The starting design was an antibody Fv that sat against YqkB, an uncharacterized protein from Bacillus subtilis, with its CDR-H3 loop resting on a largely hydrophobic patch. All structures and outcomes described here were predicted by computation, and none was measured in an experiment.

Target: MNIHVTDAAKQALQQAFDANPGKKAQLRYDAEGCGCAVSGVPTIWLAEELTGQCEQLETNGIPLYIQSSQKVFFDDQMTIDYNEKAKTLALKSPAEMLSPRMSILVK

Starting design: VH: EVQLVESGAEVKKPGSSVKVSCKASGYTSKKPPIHWVRQAPGQGLEWMGGIILEDDSPYYAQKFQGRVTITADESTSTAYMELSSLRSEDTAVYYCARANPFSPFTLRVWGQGTTVTVSS VL: QSALTQPASVSGSLGQSVTISCTGTSSDWEGGEAVSWYQQHPGKAPNLMIYEDDSSFGVSNRFSGSKSGNTASLTISGLQAEDEADYYCSSWEDDHHVVFGGGTKLTVL

Modelled complex:
Amino acid sequence: MNIHVTDAAKQALQQAFDANPGKKAQLRYDAEGCGCAVSGVPTIWLAEELTGQCEQLETNGIPLYIQSSQKVFFDDQMTIDYNEKAKTLALKSPAEMLSPRMSILVK
Amino acid sequence: EVQLVESGAEVKKPGSSVKVSCKASGYTSKKPPIHWVRQAPGQGLEWMGGIILEDDSPYYAQKFQGRVTITADESTSTAYMELSSLRSEDTAVYYCARANPFSPFTLRVWGQGTTVTVSS
Amino acid sequence: QSALTQPASVSGSLGQSVTISCTGTSSDWEGGEAVSWYQQHPGKAPNLMIYEDDSSFGVSNRFSGSKSGNTASLTISGLQAEDEADYYCSSWEDDHHVVFGGGTKLTVL
Repeated sequence: MNIHVTDAAKQALQQAFDANPGKKAQLRYDAEGCGCAVSGVPTIWLAEELTGQCEQLETNGIPLYIQSSQKVFFDDQMTIDYNEKAKTLALKSPAEMLSPRMSILVK
Repeated sequence: EVQLVESGAEVKKPGSSVKVSCKASGYTSKKPPIHWVRQAPGQGLEWMGGIILEDDSPYYAQKFQGRVTITADESTSTAYMELSSLRSEDTAVYYCARANPFSPFTLRVWGQGTTVTVSS
Repeated sequence: QSALTQPASVSGSLGQSVTISCTGTSSDWEGGEAVSWYQQHPGKAPNLMIYEDDSSFGVSNRFSGSKSGNTASLTISGLQAEDEADYYCSSWEDDHHVVFGGGTKLTVL
């Protein structure tokens, strides 16, 4: 699994890292935040400890982890971009926009 | 590029079954939500069912409950839809369509359609 | 059967704009469920045009979607001959079921 992070998305992530020293970033399929949803959404968790059995993702310089059991929800190649209109991250594959709005949640 | 290729057209007699295959190519996700939609001649789109959630549980439209079986073979990237007890009203084009796990009800990629004709 | 109501047909002239409505009558809209729009030319598979408020990847910005209350709208500006097609709205119900509107035939005059 390989993730390219655009320069704009790196800036947003770096601001979040600087505000949360000692925390690690984890890409998650997050089902917890919506009582109405039948599916999870992609989310970046910043937490002091990683949840479950995690592995480090192949990125272009951003330290990012994923829980191995959640890899099935994601494409093998993805891009994390920044959505200037929404002021959030976005998650893409080569073929499609996976999520136009991806939140960073501090735990 | 993700493509969905369905099996060829079929002519069936009333009371028989049909099994349509849907093979994904260029697909990188391991467990994409897969839906089946049919369209009778001159009619609108009608959802039949799909494998939508991460646990591979199929969900069926009430109209087809008991007659439709939807399965997937991850090793071959192929989904199947089997419709039993065929009637002339089942004459339609049968589409498979794919979503992604984050928006499992948005049908982003469609197969070319499989024409099933039910006639005596 | 269908919880989504569309007009059977709409028409517009080349270069003008048209709006196709899609009205829900159930809780599937009140929970904030996304609305999708599909275009279908004769003999072809449907094609995703609108996902939520955004045009689908590679779709012209002449196509835009909006939603207010229990009514979603597809607006097509600068009508072209190739826009003549059938258009379906879609959403989902609380129990994991996809619903389609009845479809709208767009005629370009």

Numbering is sequential along each chain, and antibody residues are marked heavy or light. In CDR-H3, heavy F102 lay against target Y29, V41, P42, F73, F74, L91 and L98. Heavy R98 and heavy R108 formed salt bridges with target E96, as did light E52 with target R101. Heavy F105, light W92 and light H96 gathered around V38 in a target loop. Each mutant was made from and compared with the working design, the best so far, which at first was this starting Fv.

Heavy F102L ranked far lower. Leucine is hydrophobic too, but lacks the broad ring that had spanned the patch from target Y29 to L98. The mutant could not be placed reliably on the target, suggesting that this version of CDR-H3 depended on the ring.

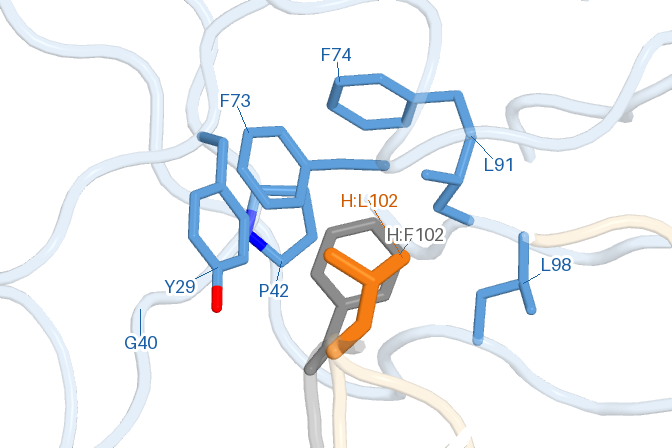
Heavy F102L, with the old side chain gray, the new one orange, and target residues including Y29, F74 and L98 blue. Only one of the repeated predictions is pictured each time, with dashes for its possible hydrogen bonds; the text counts only contacts that most of the models share.

Heavy K30W + light Y51W was predicted to bind much more weakly. Heavy K30 in CDR-H1 had rested on target V72, and light Y51 in the framework on target P100. Either tryptophan may have been too bulky, but there was no trustworthy pose in which to check.

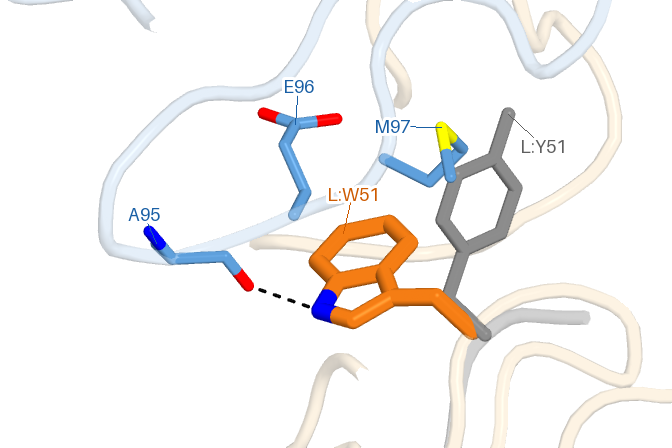
Light Y51W near target A95, E96 and M97, with the old binder overlaid on the new pose.

Heavy S29F + N100H + P101I + R108T fell far below the working design. Heavy S29 in CDR-H1 had only grazed the target. In CDR-H3, heavy N100 had touched target L98, heavy P101 had touched target F73, and heavy R108 had held target E96 and the M97 backbone. With all of these changed, no convincing pose emerged.

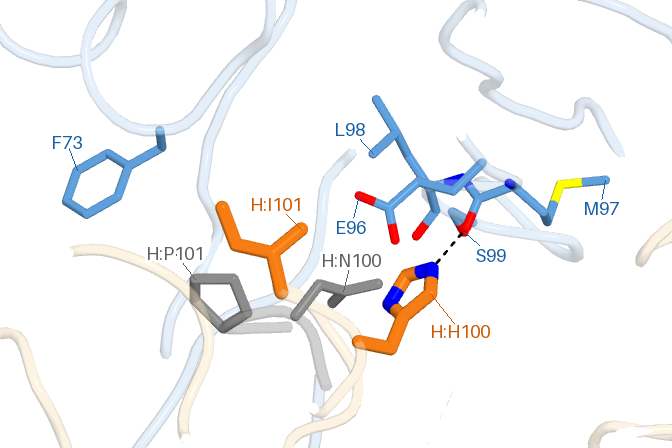
Heavy N100H + P101I near target F73, E96 and L98, with the old binder overlaid on the new pose.

For heavy L53P + N100H + F102L + R108T, predicted binding was much weaker. Heavy L53 in CDR-H2 had scarcely reached target V38, though proline can alter a loop through its backbone. The mutant also gave up both the ring on the hydrophobic patch and a charge facing target E96, and its placement was uncertain.

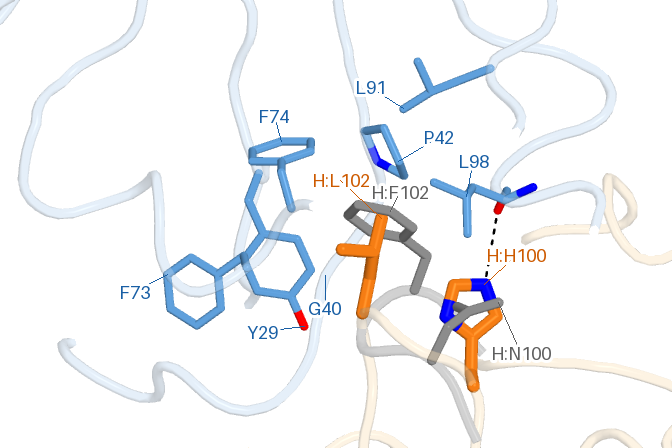
Heavy F102L + N100H among target Y29, F73, F74 and L98.

Heavy N100H + heavy F102L + light F57P + light H96N ranked about level and was not kept. In a shifted pose, heavy L102 retained target Y29, P42, F74 and L98, while heavy H100 added a hydrogen bond to target D75. Light P57 in CDR-L2 touched target E96 as well as A95, and light position 96 in CDR-L3 moved from target V38 to C36 and A37. These gains may have offset the smaller reach of leucine.

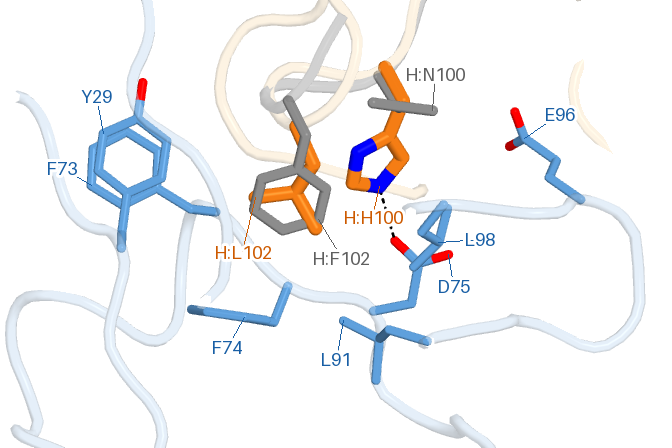
Heavy F102L + N100H with target Y29, F74, D75 and L98.

Light H96N alone left the ranking essentially unchanged and was set aside. Asparagine lay against target V38 as histidine had, so that contact apparently needed no ring. Elsewhere, heavy Y27 gained a hydrogen bond to target E96, while heavy R98 lost its salt bridge there.

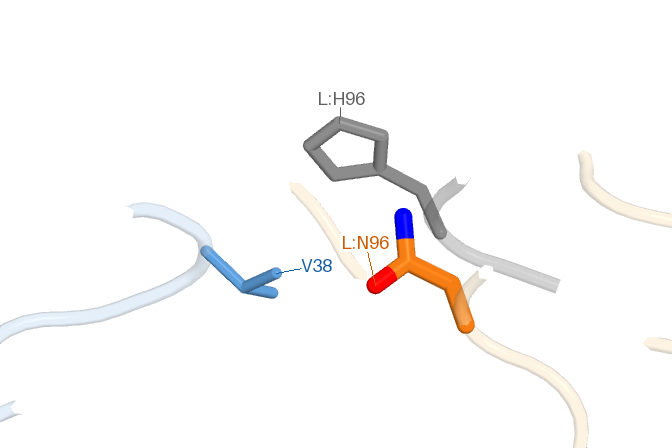
Light H96N beside target V38.

Heavy K30S + heavy F102L + light D54A + light W92L ranked much lower, without a dependable pose. Light D54 had only brushed target P100 and R101, but the other residues had covered target V72, the hydrophobic patch and target V38. Every replacement was smaller, so too much packing may have been removed at once.

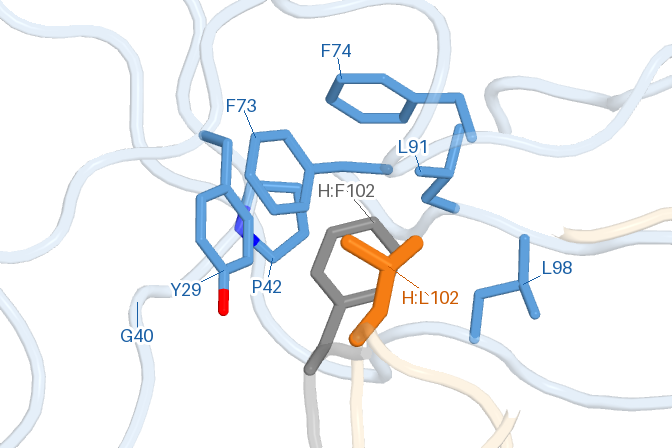
Heavy F102L among target Y29, P42, F74 and L98.

Heavy E54L + heavy P104F + heavy R108W + light W92H was predicted to bind about equally well and was not adopted. The pose moved, and heavy position 54 in CDR-H2 left target F73, while light position 92 left target V38. Heavy F104 made a backbone hydrogen bond to target S39, where proline had simply rested. Heavy W108 lay against target E96 and M97 in place of arginine's polar bonds. Gains and losses seemed to cancel.

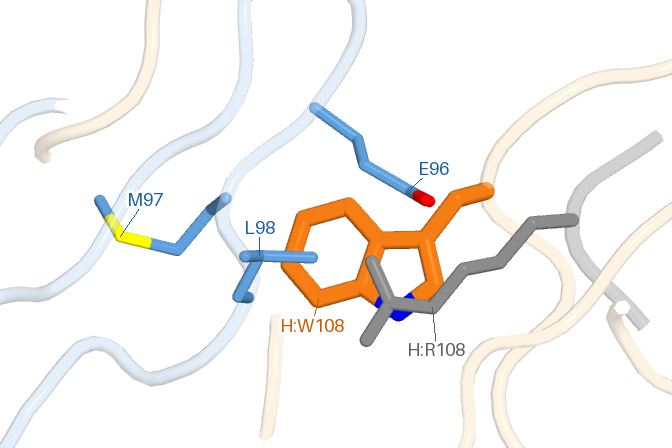
Heavy R108W beside target E96, M97 and L98.

Heavy E54L alone was predicted to bind more tightly and became the working design. Glutamate had rested against target F73, whereas leucine reached both target F73 and Y29. The backbone of heavy P101 also gained a hydrogen bond to target Y29. Burying a carboxylate without a partner is costly, so a nonpolar side chain probably suited these aromatic rings better. In the previous mutant's shifted pose, the same leucine had reached neither ring.

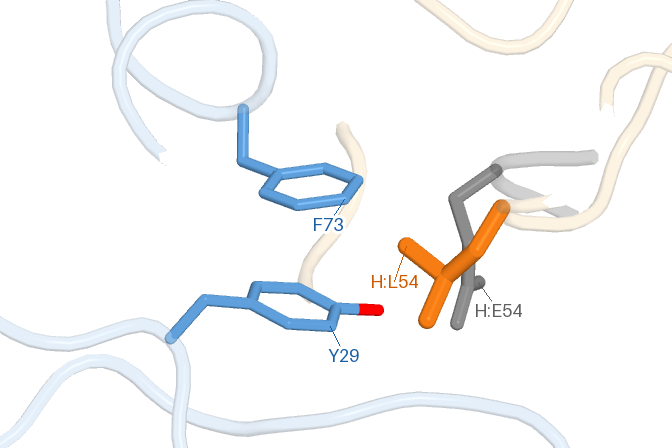
Heavy E54L beside target Y29 and F73.

Heavy D55F + light H96N ranked higher, and both replacements joined heavy E54L in the working design. Just before this change, neither position had kept a consistent hold on the target. Afterward, both heavy F55 in CDR-H2 and light N96 touched target V38, while light W92 let go of it. A phenyl ring is a plausible partner for valine, but the two replacements were not tested separately in this background.

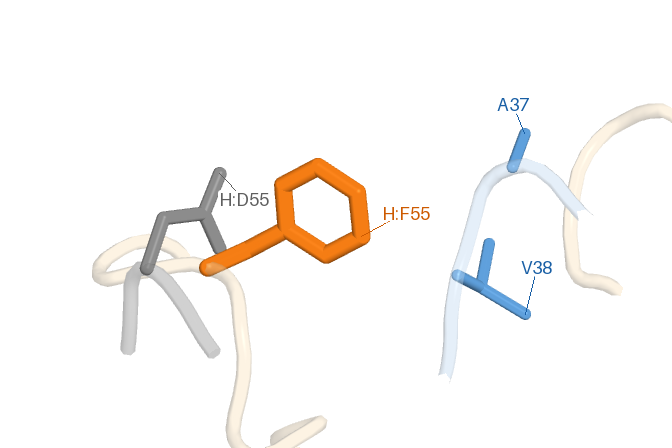
Heavy D55F near target A37 and V38, with the old binder overlaid on the new pose.

Heavy F102L, made in this new background, was predicted to bind more weakly. Leucine kept target Y29, P42, F74 and L98 but did not reach V41 or L91. Heavy P101 also lost its hydrogen bond to target Y29. New hydrogen bonds from CDR-H1 apparently could not make up for the thinner coverage.

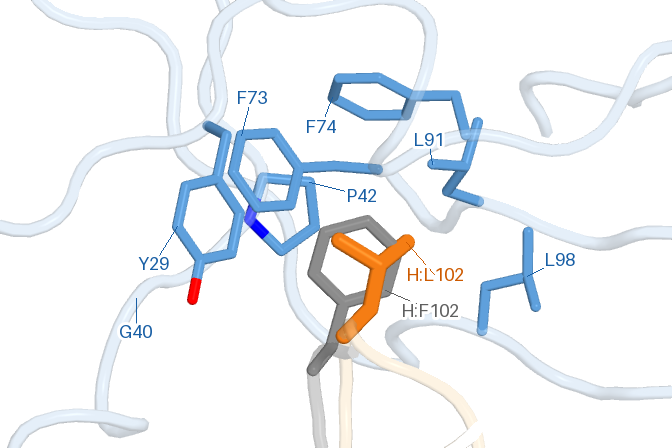
Heavy F102L with target Y29, P42, F74, L91 and L98.

Heavy N100H + F102L dropped far down the ranking and had no credible pose. Both original residues had touched target L98, so changing them together may have unsettled that part of CDR-H3. The pair had been tolerated earlier alongside light F57P + H96N, which suggests that its effect depended on its surroundings.

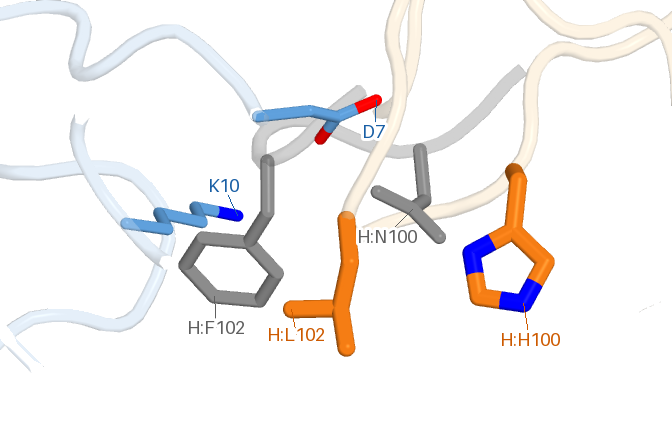
Heavy F102L + N100H with target D7 and K10, the old binder overlaid on the new pose.

With heavy N100H + heavy P101I + heavy R108S + light N96F, binding was expected to be far weaker. The original residues had engaged target Y29, V38, F73 and the strand from E96 to L98. Serine cannot reproduce arginine's salt bridge, but the pose was too uncertain to trace the loss to any one replacement.

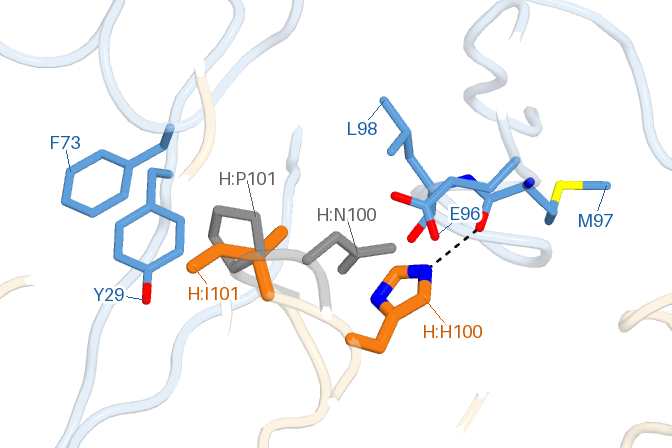
Heavy N100H + P101I among target Y29, F73, E96 and L98.

Heavy S29K + P101I + F102V + R108L ranked far lower, with its position on the target unresolved. Heavy S29 had been marginal to the interface, while the others were central. Valine is shorter even than leucine and may have left the patch underfilled, just as the positive charge at heavy 108 was taken from target E96.

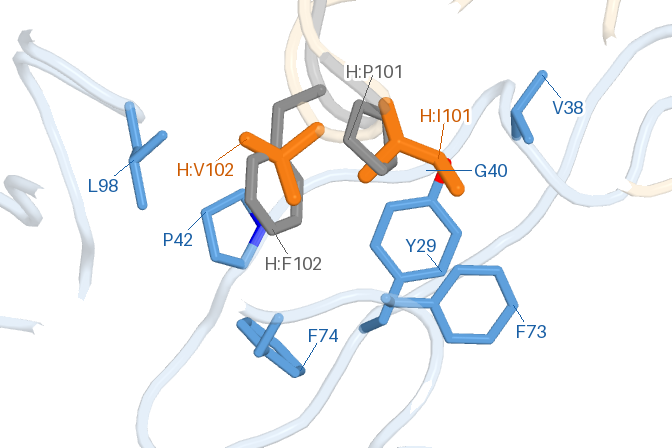
Heavy F102V + P101I among target Y29, P42, F73, F74 and L98.

Heavy P32S + heavy N100H + heavy F105G + light F57P was predicted to bind much more weakly. Heavy position 32 made no lasting contact in either form. With their rings gone, heavy 105 lost target V38 and light 57 lost target E96. The pose shifted, and heavy L54 left target F73 while heavy R98 lost its salt bridge. Heavy H100 formed hydrogen bonds to the backbone of target M97 and L98, apparently too little to compensate.

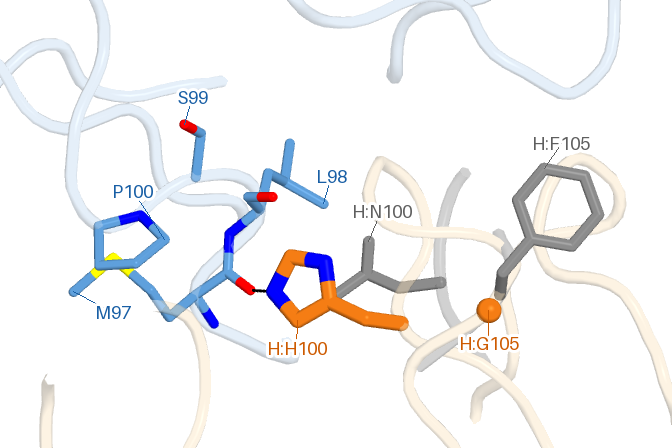
Heavy N100H + F105G near target M97, L98, S99 and P100, with the old binder overlaid on the new pose.

Heavy N100H + light N96F also ranked far lower. Two asparagines, touching target L98 and V38 respectively, gave way to larger rings. Crowding is possible, but histidine had been accommodated at each position in other backgrounds, and without a reliable pose the contacts did not explain the result.

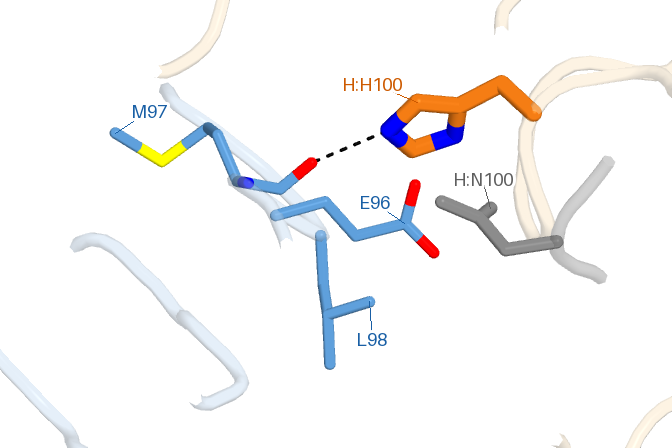
Heavy N100H beside target E96, M97 and L98.

Heavy R108T alone weakened predicted binding. Arginine had lain along target E96, formed a salt bridge with it and bonded to the target M97 backbone. Threonine managed only a hydrogen bond to target E96, and in the altered pose heavy P101 lost target Y29 and F73. Since tryptophan had been tolerated here in a combined mutant, reach along this strand may matter as well as charge.

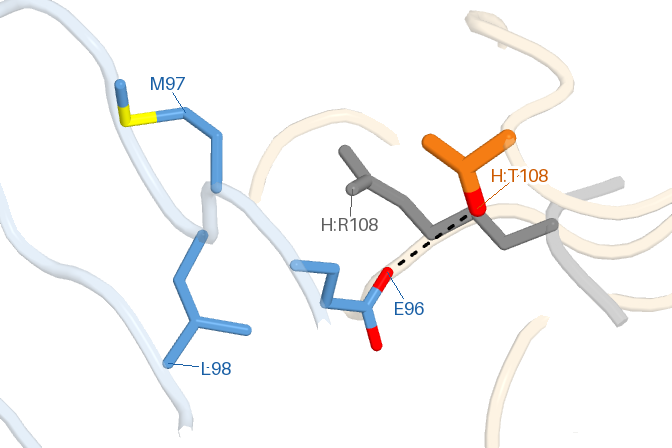
Heavy R108T beside target E96, M97 and L98.

Heavy P101I + heavy F102L + heavy P104I + light D95G ranked higher and became the working design. The pose shifted, with heavy I101 lying against both target Y29 and F73, though without proline's backbone hydrogen bond. Heavy L102 covered target Y29, P42, F74 and L98, heavy I104 stayed on target S39, and light position 95 had no persistent contact before or after. Heavy F55 now reached target F73 and light Y51 reached target M97, while light N96 left target V38. Heavy F102L had ranked lower both times it was made alone, so its new neighbors may have supplied the packing it lacked, though no single replacement can take the credit.

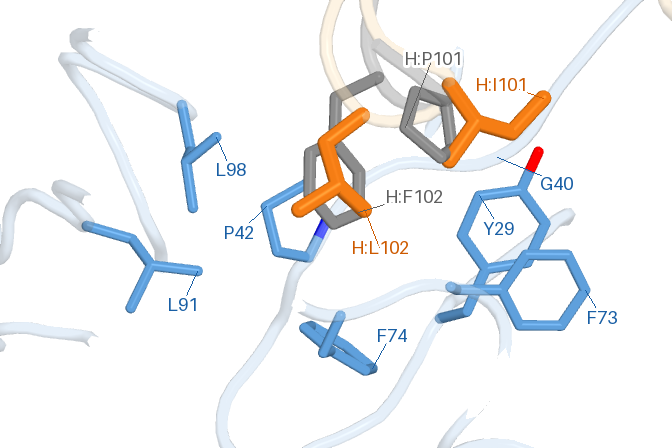
Heavy F102L + P101I among target Y29, P42, F73, F74 and L98.

That mutant was the best design overall and ranked far higher than the starting Fv, with moderate confidence in its predicted interface. It carried heavy E54L + D55F + P101I + F102L + P104I and light D95G + H96N.

Final design: VH: EVQLVESGAEVKKPGSSVKVSCKASGYTSKKPPIHWVRQAPGQGLEWMGGIILLFDSPYYAQKFQGRVTITADESTSTAYMELSSLRSEDTAVYYCARANILSIFTLRVWGQGTTVTVSS VL: QSALTQPASVSGSLGQSVTISCTGTSSDWEGGEAVSWYQQHPGKAPNLMIYEDDSSFGVSNRFSGSKSGNTASLTISGLQAEDEADYYCSSWEDGNHVVFGGGTKLTVL

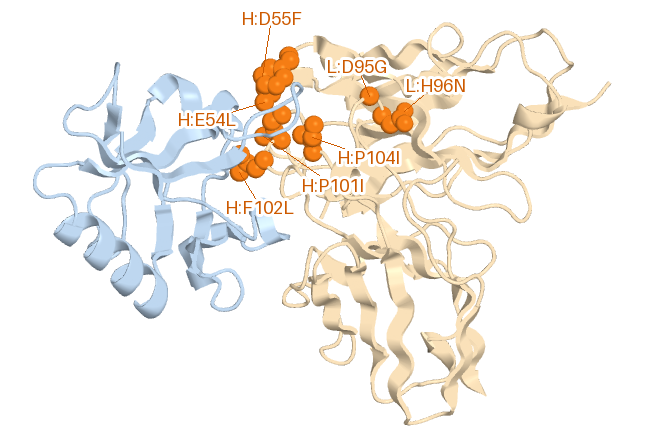
The whole final complex, with the target pale blue, the binder pale orange, and side chains that differ from the start as orange spheres.

The predictions favored broad nonpolar coverage of target Y29, P42, F73, F74 and L98. In the final design this came from heavy L54 and F55 in CDR-H2 together with heavy I101 and L102 in CDR-H3. While the loop's prolines remained, phenylalanine was preferred at heavy 102. Beside that patch, the favored designs kept arginines at heavy 98 and 108 facing target E96, glutamate at light 52 facing target R101, and aromatic rings at light 51 and 57 along target A95 to P100. The target loop from C36 to S39 was covered by hydrophobic and aromatic side chains, including heavy I52, Y59, I104 and F105 and light W92.

The predictions argued against leaving a carboxylate at heavy 54 beside the target's rings, shrinking heavy 102 without added packing nearby, and shortening heavy 108 to threonine. Asparagine looked the safer choice at heavy 100, although histidine was never tested there alone.